# Engineering an antibody against a phycobilisome protein

A glutamate projects from one helix of the target, a phycobilisome protein from Cyanobacteriota, and the starting antibody Fv cradles it in backbone hydrogen bonds. Every structure and binding outcome described here is computed, and none is measured.

Target: MFSQLQTLVREVDGRYATDTELMFLQNYLQTARLRFSAYQKIQKAEPDIIQQVKKKLKATDPQLLRRGKVDLSAKWQRDTVRVLRYCAHALLVADEVGLEESFLLWFQSIMRSFKAQQSCDITYKAMQEIIRQYLTPQEAELFCPILAQARLLLGQ

Starting design: VH: QVQLVESGGGVVQPGRSLRLSCAASGFTFSSYAMHWVRQAPGKGLEWVALIYKYSAAPYYADSVKGRFTISRDNSKNTVYLQVNTLRAEDTALYYCARSPDYTPEELGNFLDYWGQGTLVTVSS VL: QSVLTQPPSVSAAPGQMVTISCSGSSSKTVLLAVSWYQHLPGTAPKLLIYDNNKRASGIPDRFSGSKSGTSVTLGITGLQTGDEADYYCGTQKFLSFRIVFGGGTKLTVL

In silico complex, binder last:
């Protein structure tokens, strides 16, 4: 939505947009309330979501939060909160293109350099399961595909 | 036995509209995501639209965005494609297809069953 | 413009093996969960392979998929005349949850 709006403003210089050119706004408006509701629930539940995801990651493979004697829990939490917030922003504005271009491709390079792909795969799979406790089925249908894309990109 | 049967194709003039339907049977329709894919004469496959089981946010190819609307009626086991403002380049065989809906176990979309298609011809 | 590149055609004799490649058109193209489809003229397309290398139900093991870096390959061994078809790779385009197909590869069995 946001990227499409920027493009529209550039292309309609000196004229009114057609009904076809405006359809993306009508499509966004049909889901805007649902996106806003989901965003607020994610924001409110973030500490609980992160805690439950961490617990599930530790139960699956506690070595993923360690590199030798170094505890990676604080780094993992900062990284995971950042991904969750970026995904929530993309949900709110319906701009998965902006999510990939502005964050995920760059962050993928960082996760690969730390060899964190398995941690990301488990983390964002678990997050999809846990987030459903805080969202309606329709809200989860909007958000879980975004988390699934983050999982696929960051877990490779 | 999964079946997907498309209907509603025909010959229409540019700028006109059609409503395509796809009747599903042999599976729990309300548990699957539904897609439309088209093939223009002599061309490859082009994905057109997707609707998930709860219909929260449909997705469209850029070539049809703003002109086509996908919808579903789970009580009738039917997915629809409203095709408006038709152009000559929309001439194609339109397939209905299903995919598993997103789950934490699935890595991506794939189209595991397809219908035989319904032909839309846009001609003056 | 196709995001995915396939060879336009391949051919081999019955009993032989062929491979069909599918790759992204740019260095930034990430192939996510590639699937392969067989399209026999006059029939519905048929899923062969999903998630890069998993066979769909009822697909014989002479069909296989593999992924190496930015490229994915469909392998067909023991070629039969009934395998003559168009073959498409598909991947989920991250940016919009869309499926993007390759241009297709025509397999001729000589």
């Amino acid at each position: 939505m946001f990227s499409q709006l920027q493009t529209l403003v550039r292309e309609v210089d000196g004229r009114y947009a057609t009904d076809t050119e405006l359809m993306f706004l009508q499509n966004y408006l049909q889901t805007a309330r649902l996106r806003f509701s989901a965003y607020q629930k994610i924001q409110k539940a973030e500490p609980d979501i992160i805690q439950q995801v961490k617990k599930k990651l530790k139960a699956t493979d506690p070595q993923l939060l360690r590199r030798g004697k170094v505890d990676l829990s604080a780094k993992w939490q900062r990284d995971t909160v950042r991904v969750l917030r970026y995904c929530a922003h993309a949900l709110l504005v319906a701009d998965e293109v902006g999510l990939e271009e502005s964050f995920l491709l760059w962050f993928q390079s960082i996760m690969r350099s730390f060899k964190a792909q398995q941690s990301c795969d488990i983390t964002y799979k678990a997050m999809q399961e846990i987030i459903r406790q805080y969202l309606t089925p329709q809200e989860a249908e909007l958000f879980c595909p975004i988390l699934a894309q983050a999982r696929l990109l960051l877990g490779q | 036995q999964v079946q997907l049967v498309e209907s509603g194709g025909g010959v229409v003039q540019p700028g006109r509209s059609l409503r395509l339907s796809c009747a599903a049977s042999g599976f729990t329709f309300s548990s699957y995501a539904m897609h439309w894919v088209r093939q223009a004469p002599g061309k490859g496959l082009e994905w057109v639209a997707l609707i998930y089981k709860y219909s929260a946010a449909p997705y469209y190819a850029d070539s049809v965005k703003g002109r086509f609307t996908i919808s579903r009626d789970n009580s009738k086991n039917t997915v629809y494609l409203q095709v408006n403002t038709l152009r000559a380049e929309d001439t194609a065989l339109y397939y209905c297809a299903r995919s598993p809906d997103y789950t934490p176990e699935e890595l991506g979309n794939f189209l595991d069953y397809w219908g035989q298609g319904t032909l839309v011809t846009v001609s003056s | 413009q196709s995001v995915l590149t396939q060879p336009p055609s391949v051919s081999a004799a019955p009993g032989q093996m062929v491979t069909i490649s599918c790759s992204g058109s740019s260095s930034k193209t990430v192939l996510l969960a590639v699937s392969w489809y067989q399209h026999l003229p006059g029939t519905a397309p048929k899923l062969l392979i999903y998630d890069n290398n998993k066979r769909a139900s009822g697909i014989p093991d002479r069909f296989s998929g593999s992924k190496s870096g930015t490229s994915v390959t469909l392998g067909i061994t023991g070629l039969q005349t009934g395998d003559e078809a168009d073959y498409y790779c598909g991947t989920q385009k991250f940016l919009s949850f869309r499926i993007v197909f390759g241009g297709g590869t025509k397999l001729t069995v000589l």

Numbering is sequential along each chain rather than following an antibody scheme, and binder residues are marked heavy or light. The glutamate, target E141, meets heavy K53 through A56 in CDR-H2. CDR-H3 reaches toward target K125 and R151, while the light chain covers target I146, Q149, L152 and L153.

## 1. Light A33T

Predicted binding by the light A33T variant surpasses that of the starting design. The alanine has no stable contact, and the threonine only grazes target L152. Elsewhere, heavy A57 settles against target T31, heavy Y59 hydrogen-bonds to target R35, and heavy K65 pairs with target E96, so the benefit may come from a shifted pose. The replacement is kept.

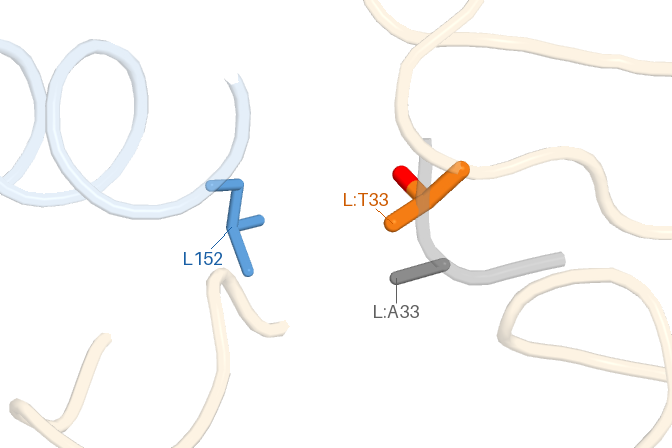
Light A33T beside target L152, with the old side chain gray, the new one orange and the target blue. Dashes in these pictures mark polar contacts in a single prediction; the text counts only contacts that most of the models share.

## 2. Heavy Y52F/K53I

Following heavy Y52F/K53I, the target is expected to be bound worse than by the running best. Both positions still engage target E141, but heavy A57 leaves target T31 and the heavy K65 salt bridge opens. The effects of removing the hydroxyl and replacing the lysine cannot be separated.

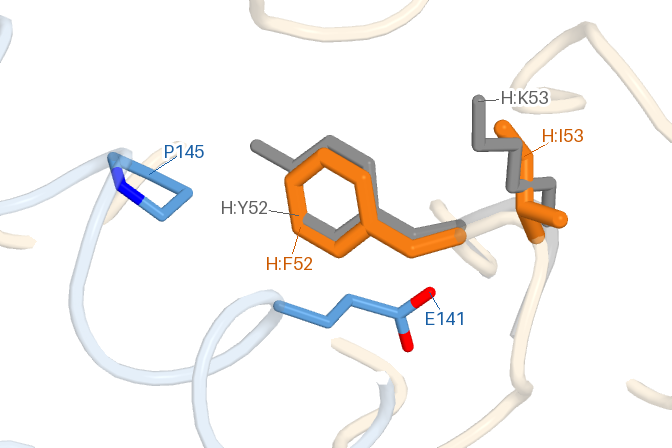
Heavy Y52F/K53I with target E141 and P145.

## 3. Heavy A57G

With heavy A57G, modelled binding deteriorates relative to the running best. The alanine rests on target T31, whereas glycine merely brushes target T31 and L142. Losing the methyl group probably costs packing and may loosen CDR-H2.

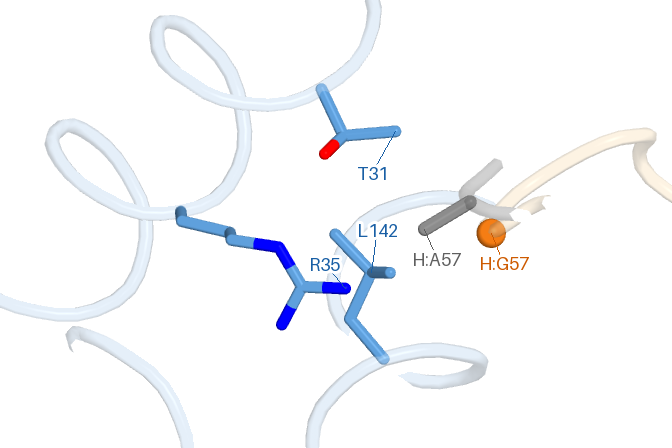
Heavy A57G with target T31, R35 and L142.

## 4. Heavy Y52L

Swap in heavy Y52L and the antibody ends up a weaker predicted binder. Leucine still lies against target E141, but heavy-chain contacts with target T31, R35 and E96 disappear. A branched side chain may support this pose less well than a flat ring.

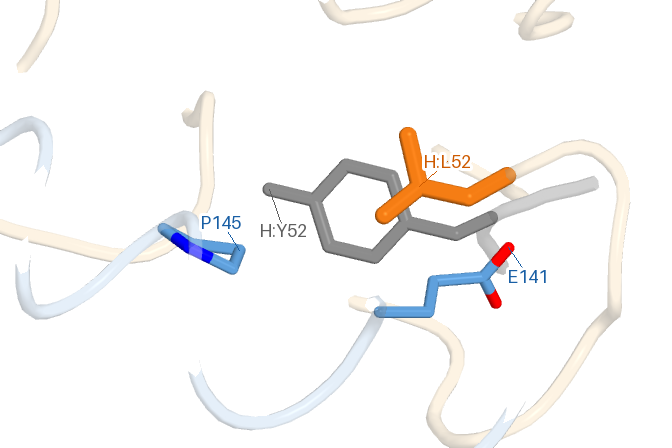
Heavy Y52L with target E141 and P145.

## 5. Heavy Y54R

Computed binding by the heavy Y54R variant trails far behind that of the running best. The tyrosine covers target P137, Q138 and E141; with arginine, the antibody cannot be placed reliably. A charge complementary to the glutamate appears to be no substitute for the ring's packing.

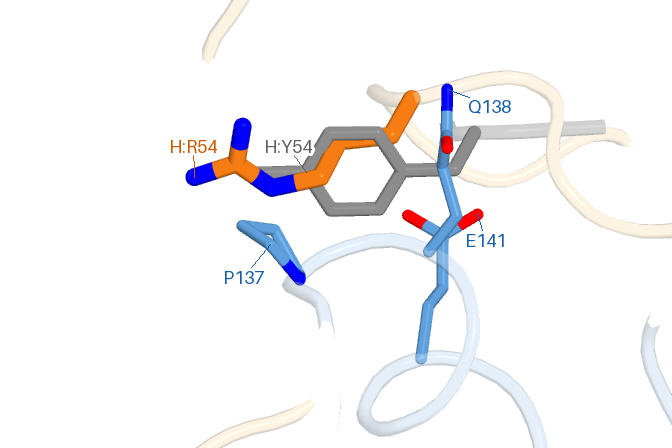
Heavy Y54R with target P137, Q138 and E141.

## 6. Heavy P58K

Following heavy P58K, the target is predicted to be bound better than by the running best. Neither residue holds a contact with the target. However, neighbouring heavy A57 trades target T31 for packing and a backbone hydrogen bond with target E141. Removing proline's constraint may let CDR-H2 close further around the glutamate. This design becomes the running best.

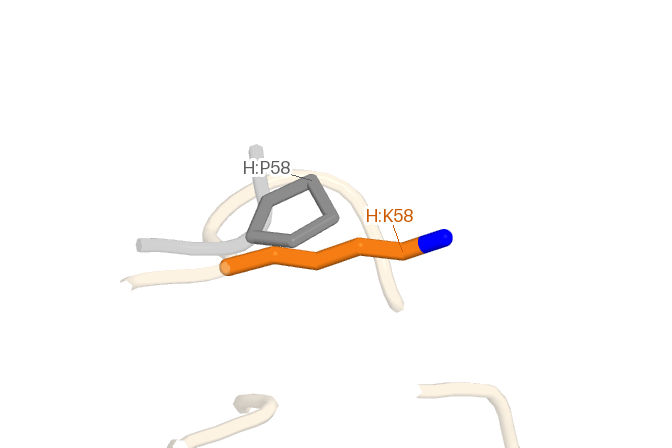
Heavy P58K, with no target residue near enough to draw.

## 7. Heavy Y54N/A56T

With heavy Y54N/A56T, predicted binding deteriorates. Asparagine adds a hydrogen bond to target E141 but gives up the tyrosine's contact with target P137. Threonine keeps target Q138 and also reaches target L142. The lost ring may outweigh these gains, although either replacement could be responsible.

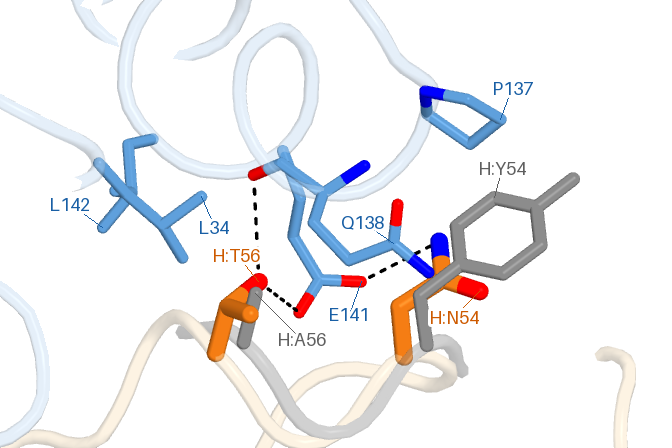
Heavy Y54N/A56T with target P137, Q138, E141 and L142.

## 8. Heavy Y52K

Swap in heavy Y52K and the modelled binder ends up much weaker. Like tyrosine, lysine lies against target E141, but it forms no salt bridge, and heavy P104 slips off target E129. These small changes hardly explain so large a loss; partly burying an unpaired charge is one possible cause.

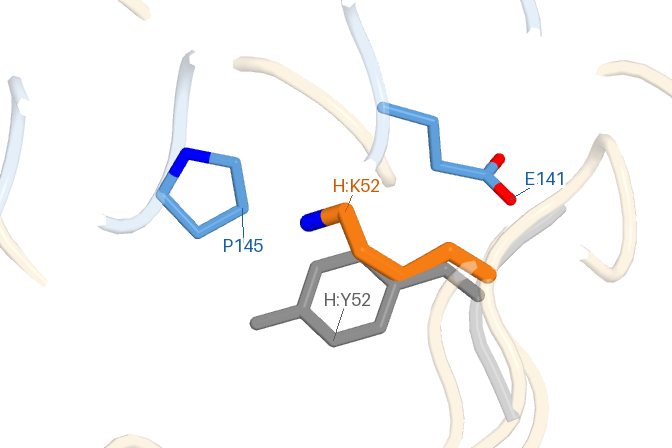
Heavy Y52K with target E141 and P145.

## 9. Heavy Y102S

Predicted binding by the heavy Y102S variant resembles that of the running best. This CDR-H3 tyrosine hydrogen-bonds to target Q128 and covers target C144, P145 and A148, while serine makes only glancing contacts. The salt bridge from heavy E105 to target K125 also goes. Heavy Y52 regains target P145, which may compensate in part. The running best retains tyrosine.

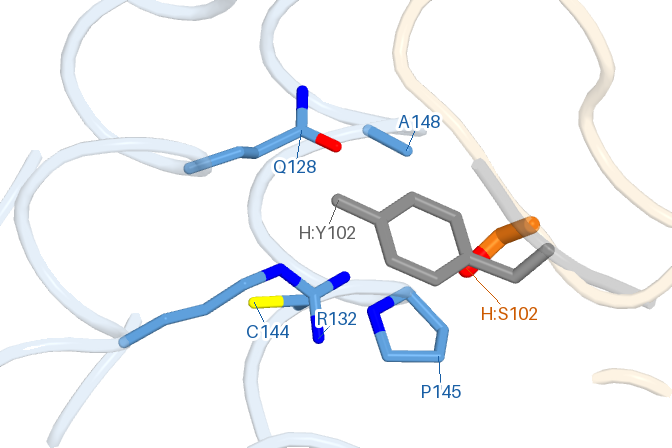
Heavy Y102S with target Q128, R132, C144, P145 and A148.

## 10. Heavy Y54L

Following heavy Y54L, the target is expected to be bound far worse than by the running best. The tyrosine sits on target P137 and E141, but the leucine variant yields no trustworthy pose. Hydrophobicity alone seems insufficient here.

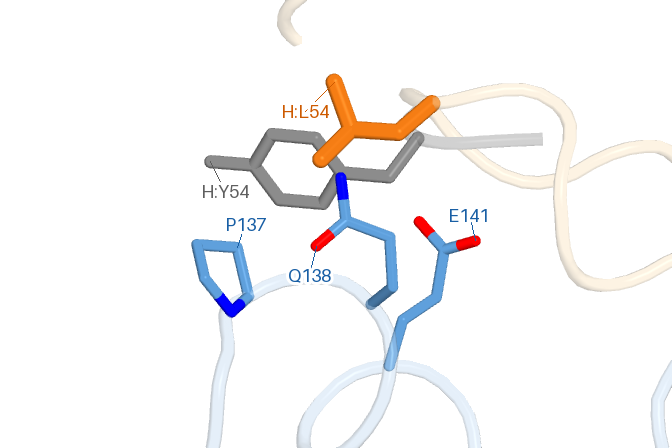
Heavy Y54L laid onto the earlier design's pose, with target P137, Q138 and E141.

## 11. Heavy P104Y/light R98G

With heavy P104Y/light R98G, computed binding improves on the running best. In CDR-H3, tyrosine preserves proline's contact with target E129 and its backbone hydrogen bond to target R151, while exchanging target Q128 for K125. Light position 98, in CDR-L3, has no lasting target contact before or after, though nearby light L95 gains target A90. Neither replacement can be credited alone, and both are carried forward.

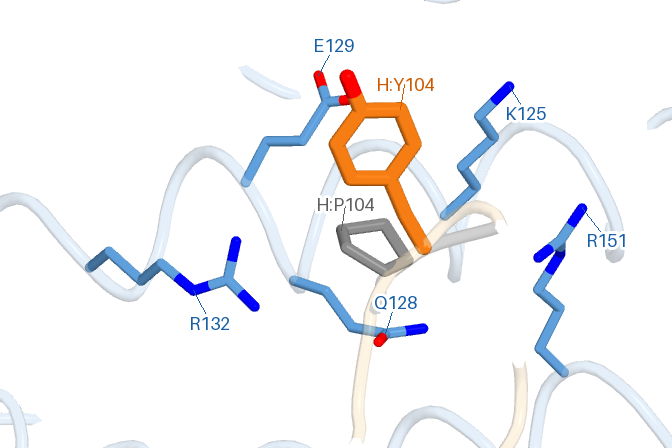
Heavy P104Y with target K125, Q128, E129 and R151.

## 12. Heavy Y104F

Swap in heavy Y104F and the antibody is predicted to bind much like the running best. Phenylalanine loses the tyrosine's contacts with target K125, E129 and R151. Meanwhile, light F94 reaches target Y86 and the light S96 backbone bonds to target Q149. Either these gains compensate or the lost contacts contribute little. Tyrosine stays.

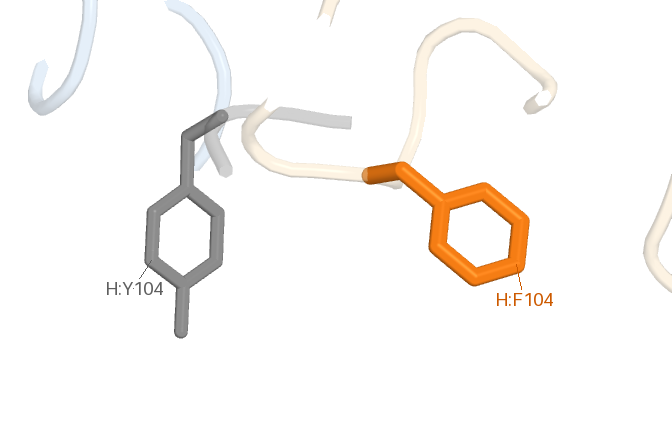
Heavy Y104F, with the old binder laid onto the new pose and no target residue near enough to draw.

## 13. Heavy L107A/N109W

Modelled binding by the heavy L107A/N109W variant trails that of the running best. Alanine gives up the leucine's hydrophobic contacts with target A148 and L152. Tryptophan presses against target Q149 and L152, where asparagine only skims the latter. Added bulk in this part of CDR-H3 may fail to replace the leucine's fit, or may itself be unfavorable.

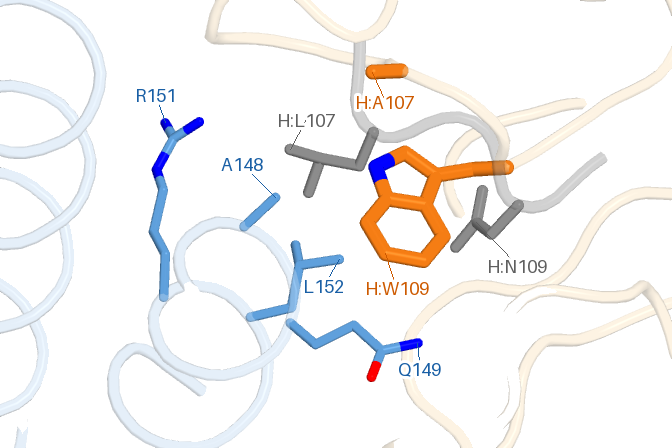
Heavy L107A/N109W with target A148, Q149, R151 and L152.

## 14. Heavy Y54N/S55D

Following heavy Y54N/S55D, the target is predicted to be bound far worse than by the running best. Both original residues bond to target E141 through their backbones, and the variant has no dependable pose. Beyond the loss of the ring, aspartate plausibly repels the glutamate, though its effect is not isolated.

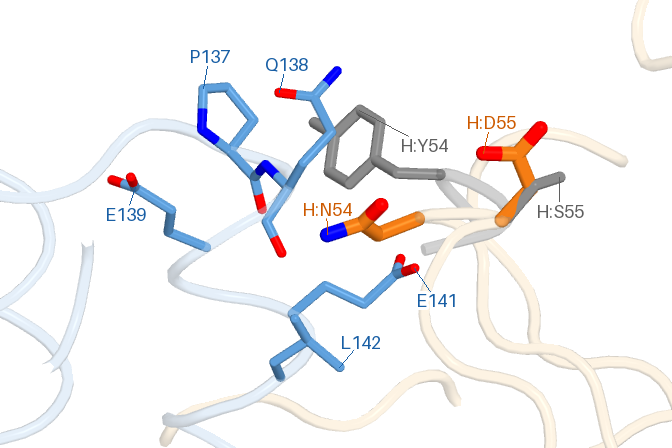
Heavy Y54N/S55D laid onto the earlier design's pose, with target P137, Q138, E139 and E141.

## 15. Heavy K53F/Y102W

With heavy K53F/Y102W, computed binding deteriorates sharply. Phenylalanine keeps the backbone bond to target E141 but removes a positive charge. The tyrosine spans target A140, E141, C144 and P145 and bonds to the glutamate's backbone, whereas tryptophan retains only packing against the glutamate. Heavy Y104 also loses its packing. Since serine is tolerated in design 9, excess bulk or the lysine's replacement may matter more than the missing tyrosine contacts.

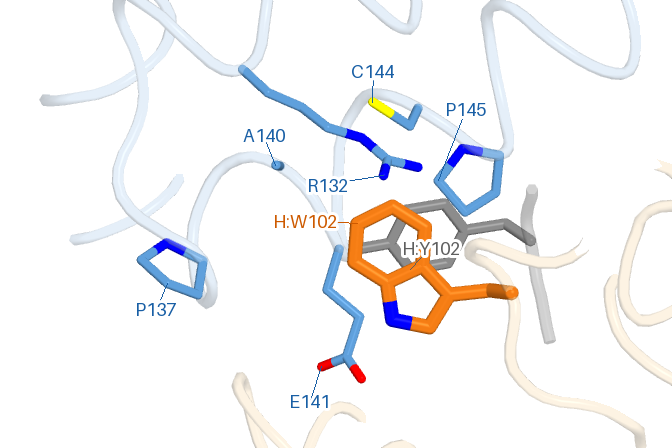
Heavy Y102W with target A140, E141, C144 and P145.

## 16. Heavy Y52R/Y102N

Swap in heavy Y52R/Y102N and the antibody ends up a far weaker predicted binder. Both tyrosines lie against target E141 and P145, and the variant's pose is too uncertain to interpret. The result echoes heavy Y52K, suggesting that positive charge suits that position poorly, although the asparagine may contribute.

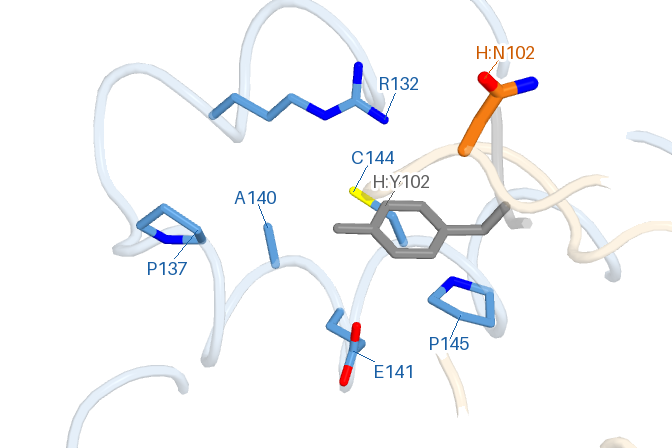
Heavy Y102N laid onto the earlier design's pose, with target A140, E141, C144 and P145.

## What the target asks of a binder

The best overall is design 11, which carries heavy P58K/P104Y and light A33T/R98G. It is predicted to bind far better than the starting design, and its interface is modelled with confidence.

Final design: VH: QVQLVESGGGVVQPGRSLRLSCAASGFTFSSYAMHWVRQAPGKGLEWVALIYKYSAAKYYADSVKGRFTISRDNSKNTVYLQVNTLRAEDTALYYCARSPDYTYEELGNFLDYWGQGTLVTVSS VL: QSVLTQPPSVSAAPGQMVTISCSGSSSKTVLLTVSWYQHLPGTAPKLLIYDNNKRASGIPDRFSGSKSGTSVTLGITGLQTGDEADYYCGTQKFLSFGIVFGGGTKLTVL

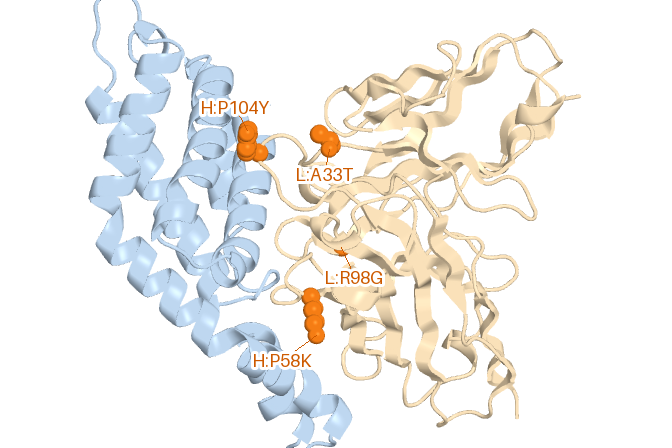
The final complex, with the target pale blue, the binder pale orange and side chains that differ from the start as orange spheres.

The predictions favor a CDR-H2 backbone, from heavy K53 through A57, wrapped around target E141, with tyrosines at heavy 52 and 54. They prefer alanine to glycine at heavy 57, lysine to proline at heavy 58, and threonine to alanine at light 33, the last two probably acting indirectly.

Further along the site, the favored model sets hydrophobic side chains, including heavy L107 and light L32, F94, L95 and F97, against the target helix from P145 to L153. CDR-L3 supplies hydrogen bonds to target Q149. These light-chain positions are not varied, so their roles rest on modelled contacts alone. Heavy 102 tolerates serine, and heavy 104 tolerates phenylalanine.

The predictions argue against leucine or a positive charge at heavy 52 or 54, despite the nearby glutamate. On the weaker evidence of paired replacements, they also discourage an acid at heavy 55, hydrophobic replacements for heavy K53, tryptophan at heavy 102, and trading heavy L107 for bulk at heavy 109.